# Side-chain swaps in a minibinder against a spider BAG domain protein

The site on this BAG domain-containing protein from Araneus ventricosus posed a problem of mixed chemistry. It ran along a helix bearing small hydroxyl side chains and charges of both signs, then into a loop where hydrophobic residues lay near an arginine. A binder had to cover the nonpolar surface without leaving the polar groups cut off from both water and a partner.

Target sequence: MDRAKAKRATVRQLFTKLVTKIESTIVLPINERFTKVNKVESLFDLKNQLIEKIDELKKLDNEIEAIIDLNDLEGELIASDEYRKNGISCRTKIERCLLLLEK

Starting binder, 63 residues: SKPVPEYVAELQELVRMVREHIAAGGGDDEAFFKEIGDRMYDTLDAMDAQEEKEAAEAKENNN

A model of the two together, with the target as the first chain:
Amino acid sequence: MDRAKAKRATVRQLFTKLVTKIESTIVLPINERFTKVNKVESLFDLKNQLIEKIDELKKLDNEIEAIIDLNDLEGELIASDEYRKNGISCRTKIERCLLLLEK
Amino acid sequence: SKPVPEYVAELQELVRMVREHIAAGGGDDEAFFKEIGDRMYDTLDAMDAQEEKEAAEAKENNN
């Protein structure tokens, strides 16, 4: 239990950092310093990283849910659902931004 | 659990500032977007440099 929770806490920190980088990249203005090509390439790379982190968190959430005390289960599911929603929202933002850039 | 690194918190604040400025109708504020864009770009570069440093340290520990 403690090792799995410690690993997940680290992956959750990396996930938060990645989401922040994505949101920053989406709003970063296109100019001589950050071209449209740079932005498109960065967003594709970040999307792939996001998908990997979502999958990693899903596996860890499943491991913890399988062994957690029933008294703690509701709080566990609420917390993991918040991360899952955040991942879905972030992925949608990337996909929308990439569609707009393709026009 | 660790607090977020300073560069993560700065990026979150800069994104918030950009979103609020756009929502307030500040789309024609060239000086604002230049300044905030430069700060975001510099902070993203610092973030990438820190990630490279951490990856290099992890490699050394595995040698």
């Amino acid at each position: 239990m403690d090792r799995a929770k410690a690993k997940r806490a680290t992956v959750r920190q990396l996930f938060t950092k990645l989401v922040t980088k994505i949101e920053s990249t989406i709003v970063l203005p296109i100019n001589e310093r950050f071209t449209k090509v740079n932005k498109v390439e960065s967003l594709f790379d970040l999307k792939n990283q996001l998908i990997e982190k979502i999958d990693e968190l899903k596996k860890l959430d499943n491991e913890i849910e399988a062994i957690i005390d029933l008294n703690d289960l509701e709080g566990e599911l609420i917390a993991s659902d918040e991360y899952r929603k955040n991942g879905i929202s972030c992925r949608t933002k990337i996909e929308r931004c990439l569609l707009l850039l393709e026009k | 659990s660790k607090p977020v690194p300073e560069y993560v918190a700065e990026l979150q604040e800069l994104v918030r500032m950009v979103r609020e400025h756009i929502a307030a109708g500040g789309g024609d504020d060239e000086a604002f977007f230049k300044e905030i864009g430069d700060r975001m770009y510099d902070t993203l570069d610092a973030m990438d440099a820190q990630e490279e440093k951490e990856a290099a340290e992890a490699k050394e520990n595995n040698n």

All structures and outcomes described here were predicted by computer, and none was measured.

The starting binder presented two helices. On helix 1, Val8, Leu11 and Gln12 gathered around target Thr20, Val15 and Val18 covered target Glu23, Ser24 and Val27, and Arg19 paired with Glu23. On helix 2, Met40, Tyr41, Leu44 and Met47 formed a largely nonpolar strip with acids at both ends. Binder Asp38 and Asp42 faced target Arg33, while binder Asp48 and Glu51 faced the patch formed by target Lys17 and Lys21. Each variant below was compared with its parent, the best design up to that point.

## Leu11→Gln + Val15→Ala

Computed binding fell sharply with Leu11→Gln + Val15→Ala. In the parent's first helix, Leu11 had rested against target Thr20, and Val15 against target Glu23 and Ser24. The variant could not be placed reliably on the target. A polar amide at one position and a shorter side chain at the other probably spoiled the nonpolar face of the helix, though their effects could not be separated. The starting design remained the parent.

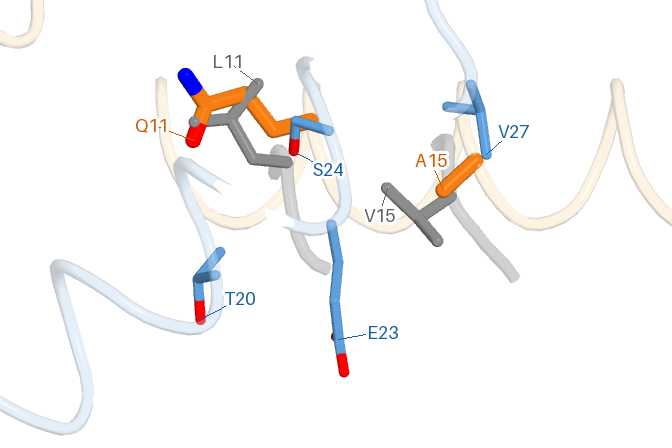
Binder swaps Leu11→Gln + Val15→Ala, with old side chains in gray, new ones in orange, and target Thr20, Glu23, Ser24 and Val27 in blue. In every panel, a dashed line is a polar contact in that particular model; a bond that most other predictions lack is treated as absent in the text.

## Leu11→Phe + Tyr41→Leu

Leu11→Phe + Tyr41→Leu was predicted to impair binding severely and was dropped. Binder Leu11 had met target Thr20, while Tyr41 on helix 2 had lain across Leu28, Arg33 and Phe34 of the target loop. No trustworthy arrangement of the complex emerged. Both replacements were hydrophobic, which suggested a problem of shape: a rigid ring might have crowded Thr20, or the smaller leucine might have covered the loop less well.

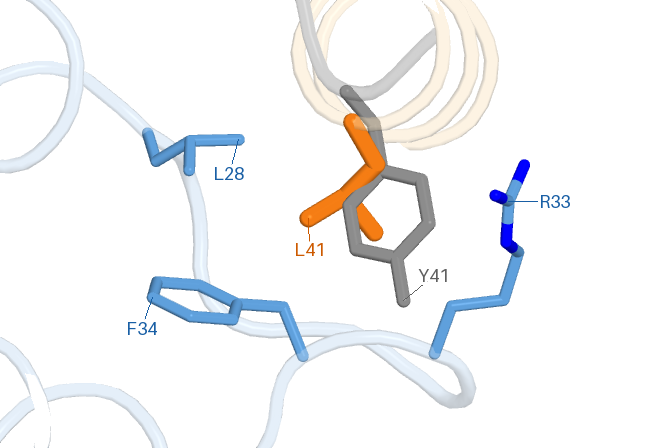
Binder Tyr41→Leu beside target Leu28, Arg33 and Phe34.

## Glu54→Lys

Glu54→Lys was predicted to strengthen binding, and this variant became the parent. Glu54, toward the end of binder helix 2, had only grazed target Lys17, and the lysine made no lasting contact with the target. The contacts therefore did not explain the gain.

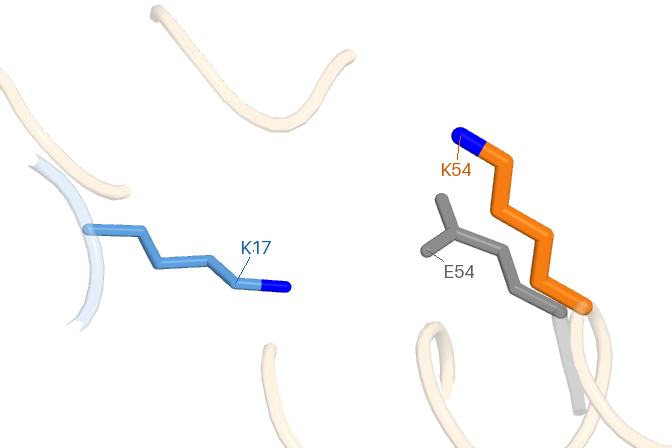
Binder Glu54→Lys with target Lys17.

## Val8→Leu + Leu11→Ala

The pair Val8→Leu + Leu11→Ala was expected to hurt badly and was not kept. In the parent, binder Val8 had touched target Lys17 and Thr20, with Leu11 also on Thr20. The variant's position on the target was uncertain. Extra bulk one helical turn away apparently could not replace what alanine removed, although the leucine at position 8 might itself have fitted poorly.

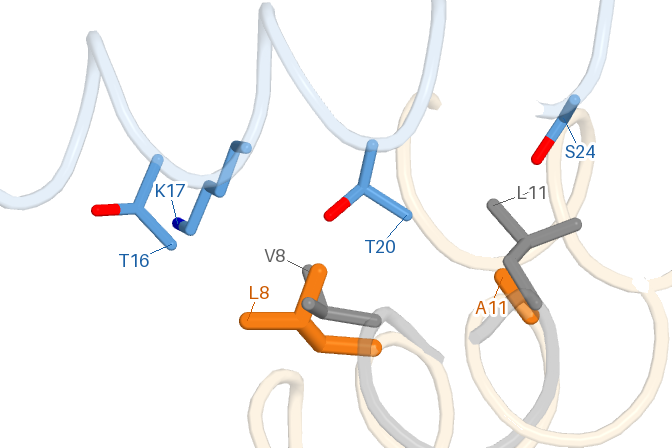
Binder Val8→Leu + Leu11→Ala opposite target Thr16, Lys17, Thr20 and Ser24.

## Met47→Leu

Met47→Leu left computed binding essentially unchanged, so the parent stayed. Both side chains reached from helix 2 to target Lys17 and Lys21. Lysine carries its charge at the end of a hydrocarbon stem, and either methionine or leucine seemed able to cover those stems.

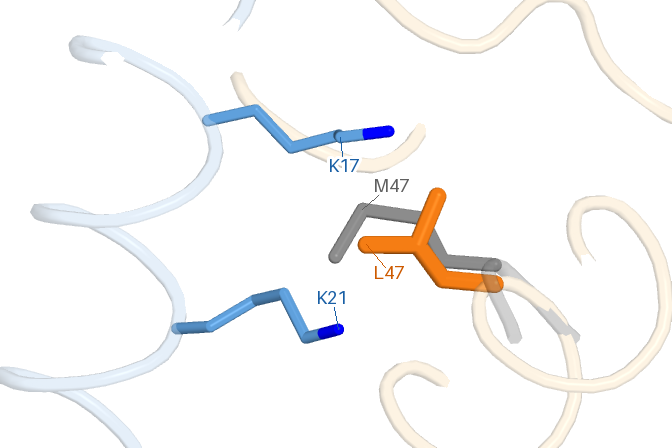
Binder Met47→Leu next to target Lys17 and Lys21.

## Val18→Phe + Asp38→Tyr

Together, Val18→Phe + Asp38→Tyr were predicted to destabilize the complex greatly, and neither was retained. Binder Val18 had contacted target Val27, and binder Asp38 had formed a salt bridge with target Arg33. With two aromatic rings in their place, no dependable binding mode was found. Crowding at Val27, loss of the charge pair, or both could have been responsible.

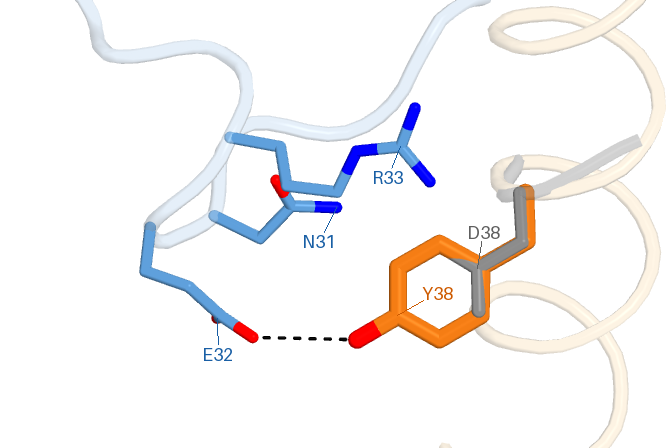
Binder Asp38→Tyr with target Asn31, Glu32 and Arg33.

## Met40→Ile

Computed binding went up with Met40→Ile, which joined Lys54 in the parent. On helix 2, methionine had touched target Ser24, Val27 and Leu28. Isoleucine kept Ser24 and Leu28, and neighboring binder Tyr41 regained a contact with Leu28 seen in the starting design. Isoleucine is less flexible than methionine and may have fitted this spot at a smaller cost in lost motion, even without reaching Val27.

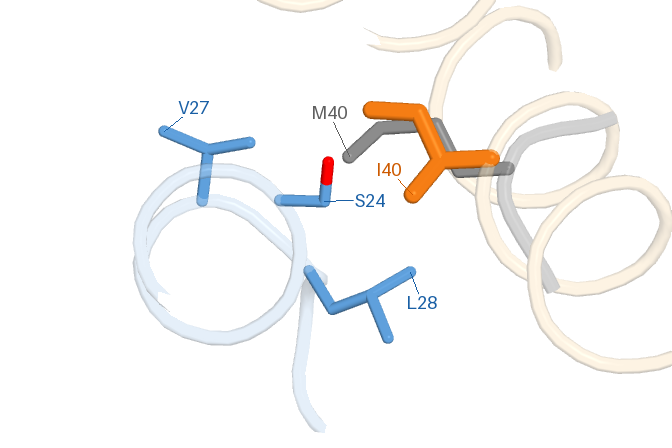
Binder Met40→Ile facing target Ser24, Val27 and Leu28.

## Leu11→Tyr + Asp42→Glu

Leu11→Tyr + Asp42→Glu brought a steep drop in computed binding and was set aside. The parent had held Leu11 against target Thr20 and Asp42 in a salt bridge with target Arg33, whereas the variant had no well-defined placement. Because glutamate preserved the charge, the bulky tyrosine was the likelier cause, but a longer acid could also have disturbed the bridge.

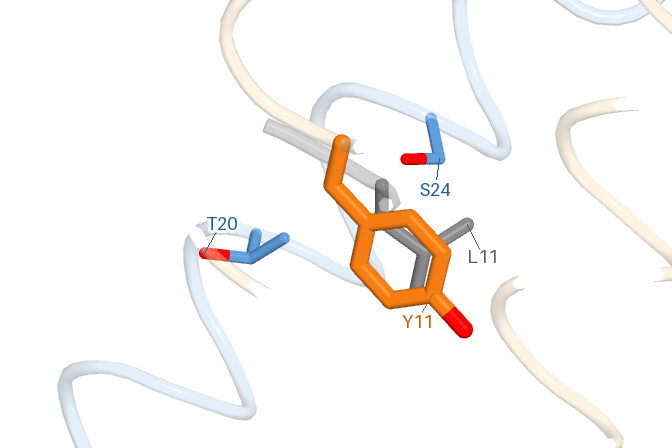
Binder Leu11→Tyr near target Thr20 and Ser24.

## Val8→Ser + Ile40→Trp

Much weaker binding was predicted for Val8→Ser + Ile40→Trp, leaving the parent in place. Binder Val8 had covered target Lys17 and Thr20, and binder Ile40 had sat on target Ser24 and Leu28. The new complex was too uncertain for contacts to be assigned. Serine offered less nonpolar surface and tryptophan may have been too large for the space, so either could have done the damage.

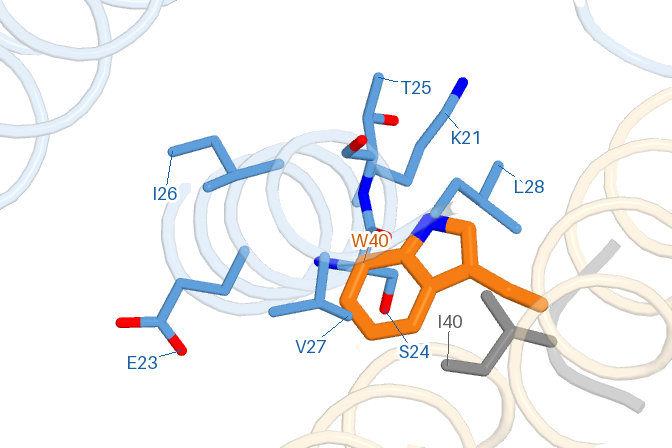
Binder Ile40→Trp, with the variant laid onto the earlier design's pose, among target residues including Ser24, Val27 and Leu28.

## Asp38→Leu

On its own, Asp38→Leu was predicted to weaken binding greatly, and the aspartate was kept. Its salt bridge from helix 2 to target Arg33 gave way to a glancing contact. Leucine is similarly branched but uncharged, so the loss pointed to a need for negative charge here, even with binder Asp42 still present.

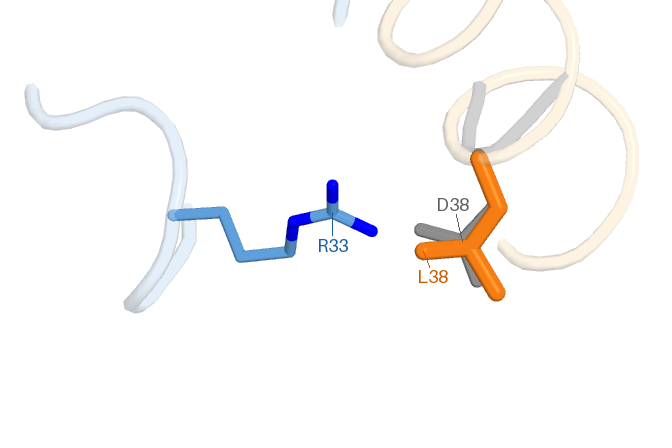
Binder Asp38→Leu beside target Arg33.

## Val8→Thr

With Val8→Thr, computed binding went down, so valine stayed. It had contacted both Lys17 and Thr20 on the target, while threonine held only Thr20. The two side chains are nearly the same shape, which suggested that trading a methyl for a hydroxyl cost useful nonpolar contact with the lysine stem.

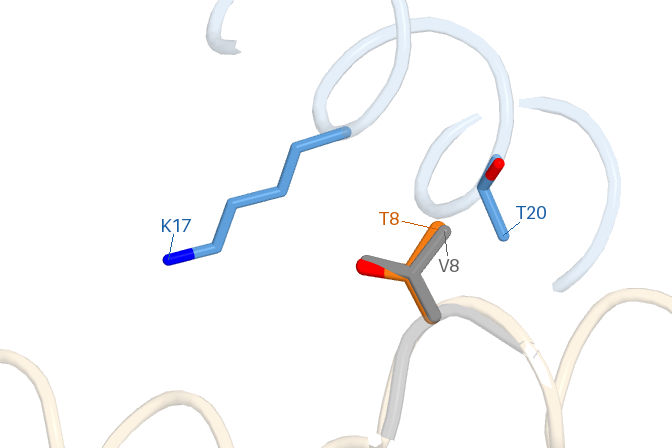
Binder Val8→Thr with target Lys17 and Thr20.

## Arg19→His + Met47→Leu

Arg19→His + Met47→Leu was predicted to improve binding, and both swaps passed into the parent. Arg19 on helix 1 had bridged to target Glu23 but had also lain near the positive charge of target Lys93. The mostly neutral histidine did neither and just brushed target Val27. Binder Leu47 maintained the contacts with target Lys17 and Lys21. Since Met47→Leu alone had made little difference in an earlier parent, relief of repulsion at position 19 was a plausible explanation, though the histidine was never tried alone.

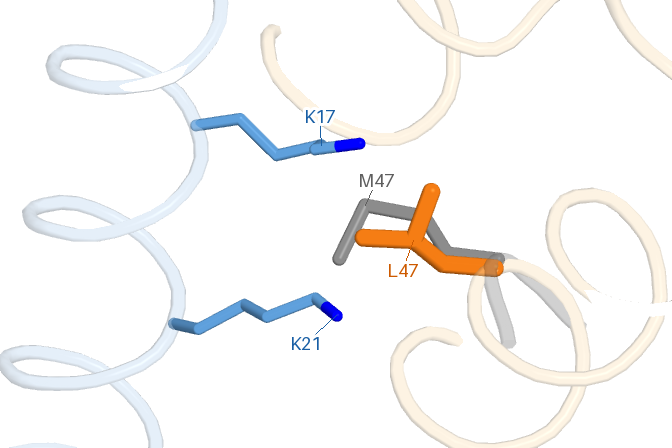
Binder Met47→Leu shown with target Lys17 and Lys21.

## Phe33→Leu + Asp42→Trp

The binder swaps Phe33→Leu + Asp42→Trp were expected to hurt severely and were discarded. On helix 2, Phe33 had only skimmed target Pro29, while Asp42 had paired with target Arg33. The variant did not settle into a credible complex. Replacing the acid with a large ring was one likely cause, but the phenylalanine might also have supported the binder's own fold.

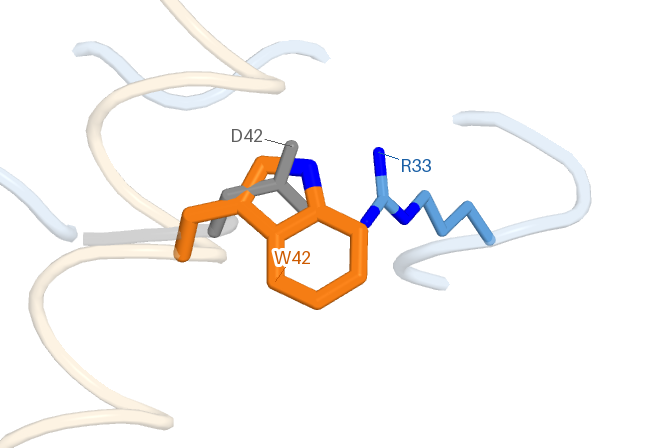
Binder Asp42→Trp near target Arg33, with the variant superimposed on the earlier design's pose.

## Gln12→Ser + Val15→Lys

Gln12→Ser + Val15→Lys sent computed binding far down, and the parent was retained. Gln12 had lain against target Thr20 and hydrogen-bonded to it, whereas the shorter serine scarcely reached it. At binder position 15, lysine gained a salt bridge to target Glu23 and exchanged valine's contact with target Ser24 for one with Val27. Binder Val4 also replaced Val8 against target Lys17, hinting that helix 1 had shifted. The new charge pair evidently did not offset the other changes.

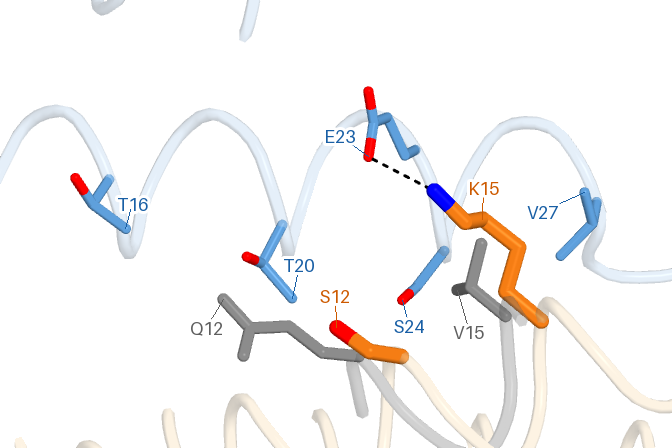
Binder Gln12→Ser + Val15→Lys opposite target Thr16, Thr20, Glu23, Ser24 and Val27.

## Ile40→Val

Ile40→Val was predicted to impair binding and was not adopted. Like isoleucine, valine touched target Ser24 and Leu28, so no lost partner accounted for the decline. Being a carbon smaller, it probably filled the same space less completely.

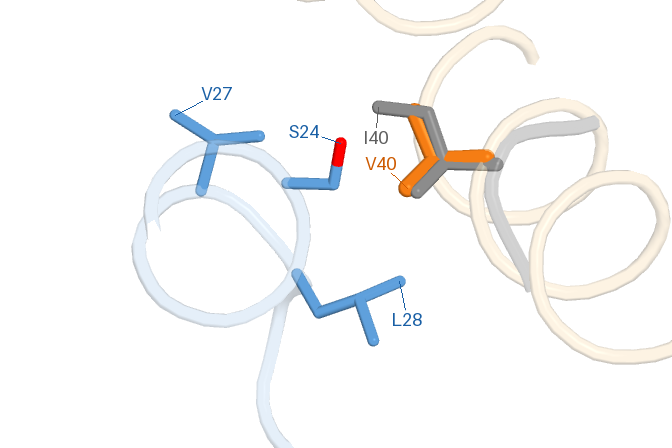
Binder Ile40→Val facing target Ser24, Val27 and Leu28.

## Ile40→Leu + Tyr41→Leu

Computed binding held about level with Ile40→Leu + Tyr41→Leu, and the parent stood. Binder Leu40 kept the contacts with target Ser24 and Leu28, and Leu41 kept those with target Leu28, Arg33 and Phe34. At least alongside Leu40, position 41 appeared to need neither a ring nor a hydroxyl. In hindsight, this cast suspicion on the phenylalanine in Leu11→Phe + Tyr41→Leu.

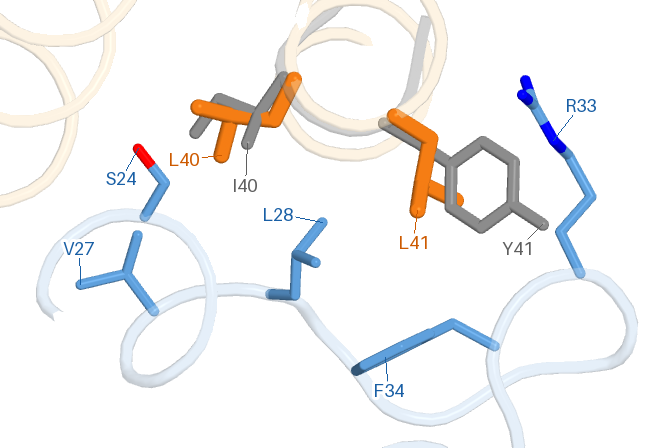
Binder Ile40→Leu + Tyr41→Leu with target Ser24, Val27, Leu28, Arg33 and Phe34.

## Arg19→His + Met40→Ile + Met47→Leu + Glu54→Lys

The best design of the series carried these four swaps. Its computed binding was far better than that of the starting design, and its interface was predicted with confidence.

Final sequence: SKPVPEYVAELQELVRMVHEHIAAGGGDDEAFFKEIGDRIYDTLDALDAQEEKKAAEAKENNN

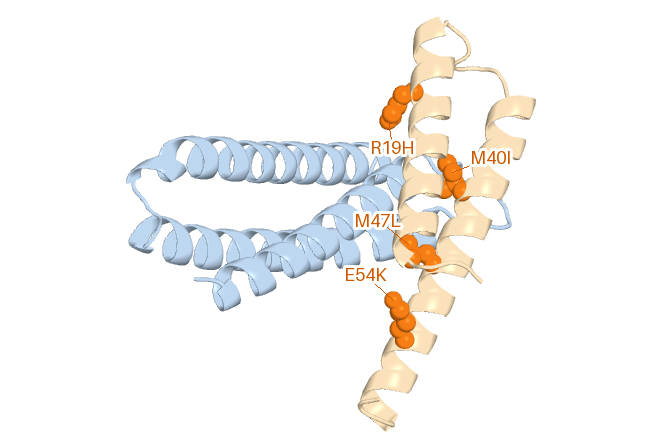
The whole final complex, with the target in pale blue, the binder in pale orange and the side chains that differ from the start as orange spheres.

On binder helix 1, the predictions favored aliphatic side chains against the target helix, namely Val8, Leu11, Val15 and Val18, with Gln12 hydrogen-bonding to target Thr20. Even a small polar substitution was unfavorable at position 8. Every variant that altered position 11, 12, 15 or 18 fared much worse, though each carried two swaps, so their individual importance remained an inference. At position 19, near target Lys93, histidine appeared preferable to arginine.

On helix 2, they favored a nonpolar center flanked by acids. Isoleucine suited position 40 better than methionine or valine, and leucines at both 40 and 41 did about as well as isoleucine and tyrosine. Position 47 accepted leucine or methionine. Asp38 had the clearest support as a partner for target Arg33, with Asp42 alongside it. Binder Leu44, Asp48 and Glu51 still met target Lys21 in the final design but were never varied, and binder Lys54 was favored for no evident structural reason. Overall, the predictions argued against removing the acids facing Arg33, making the helix 1 contacts smaller or more polar, and, on the evidence of paired swaps, introducing large aromatic rings into the interface.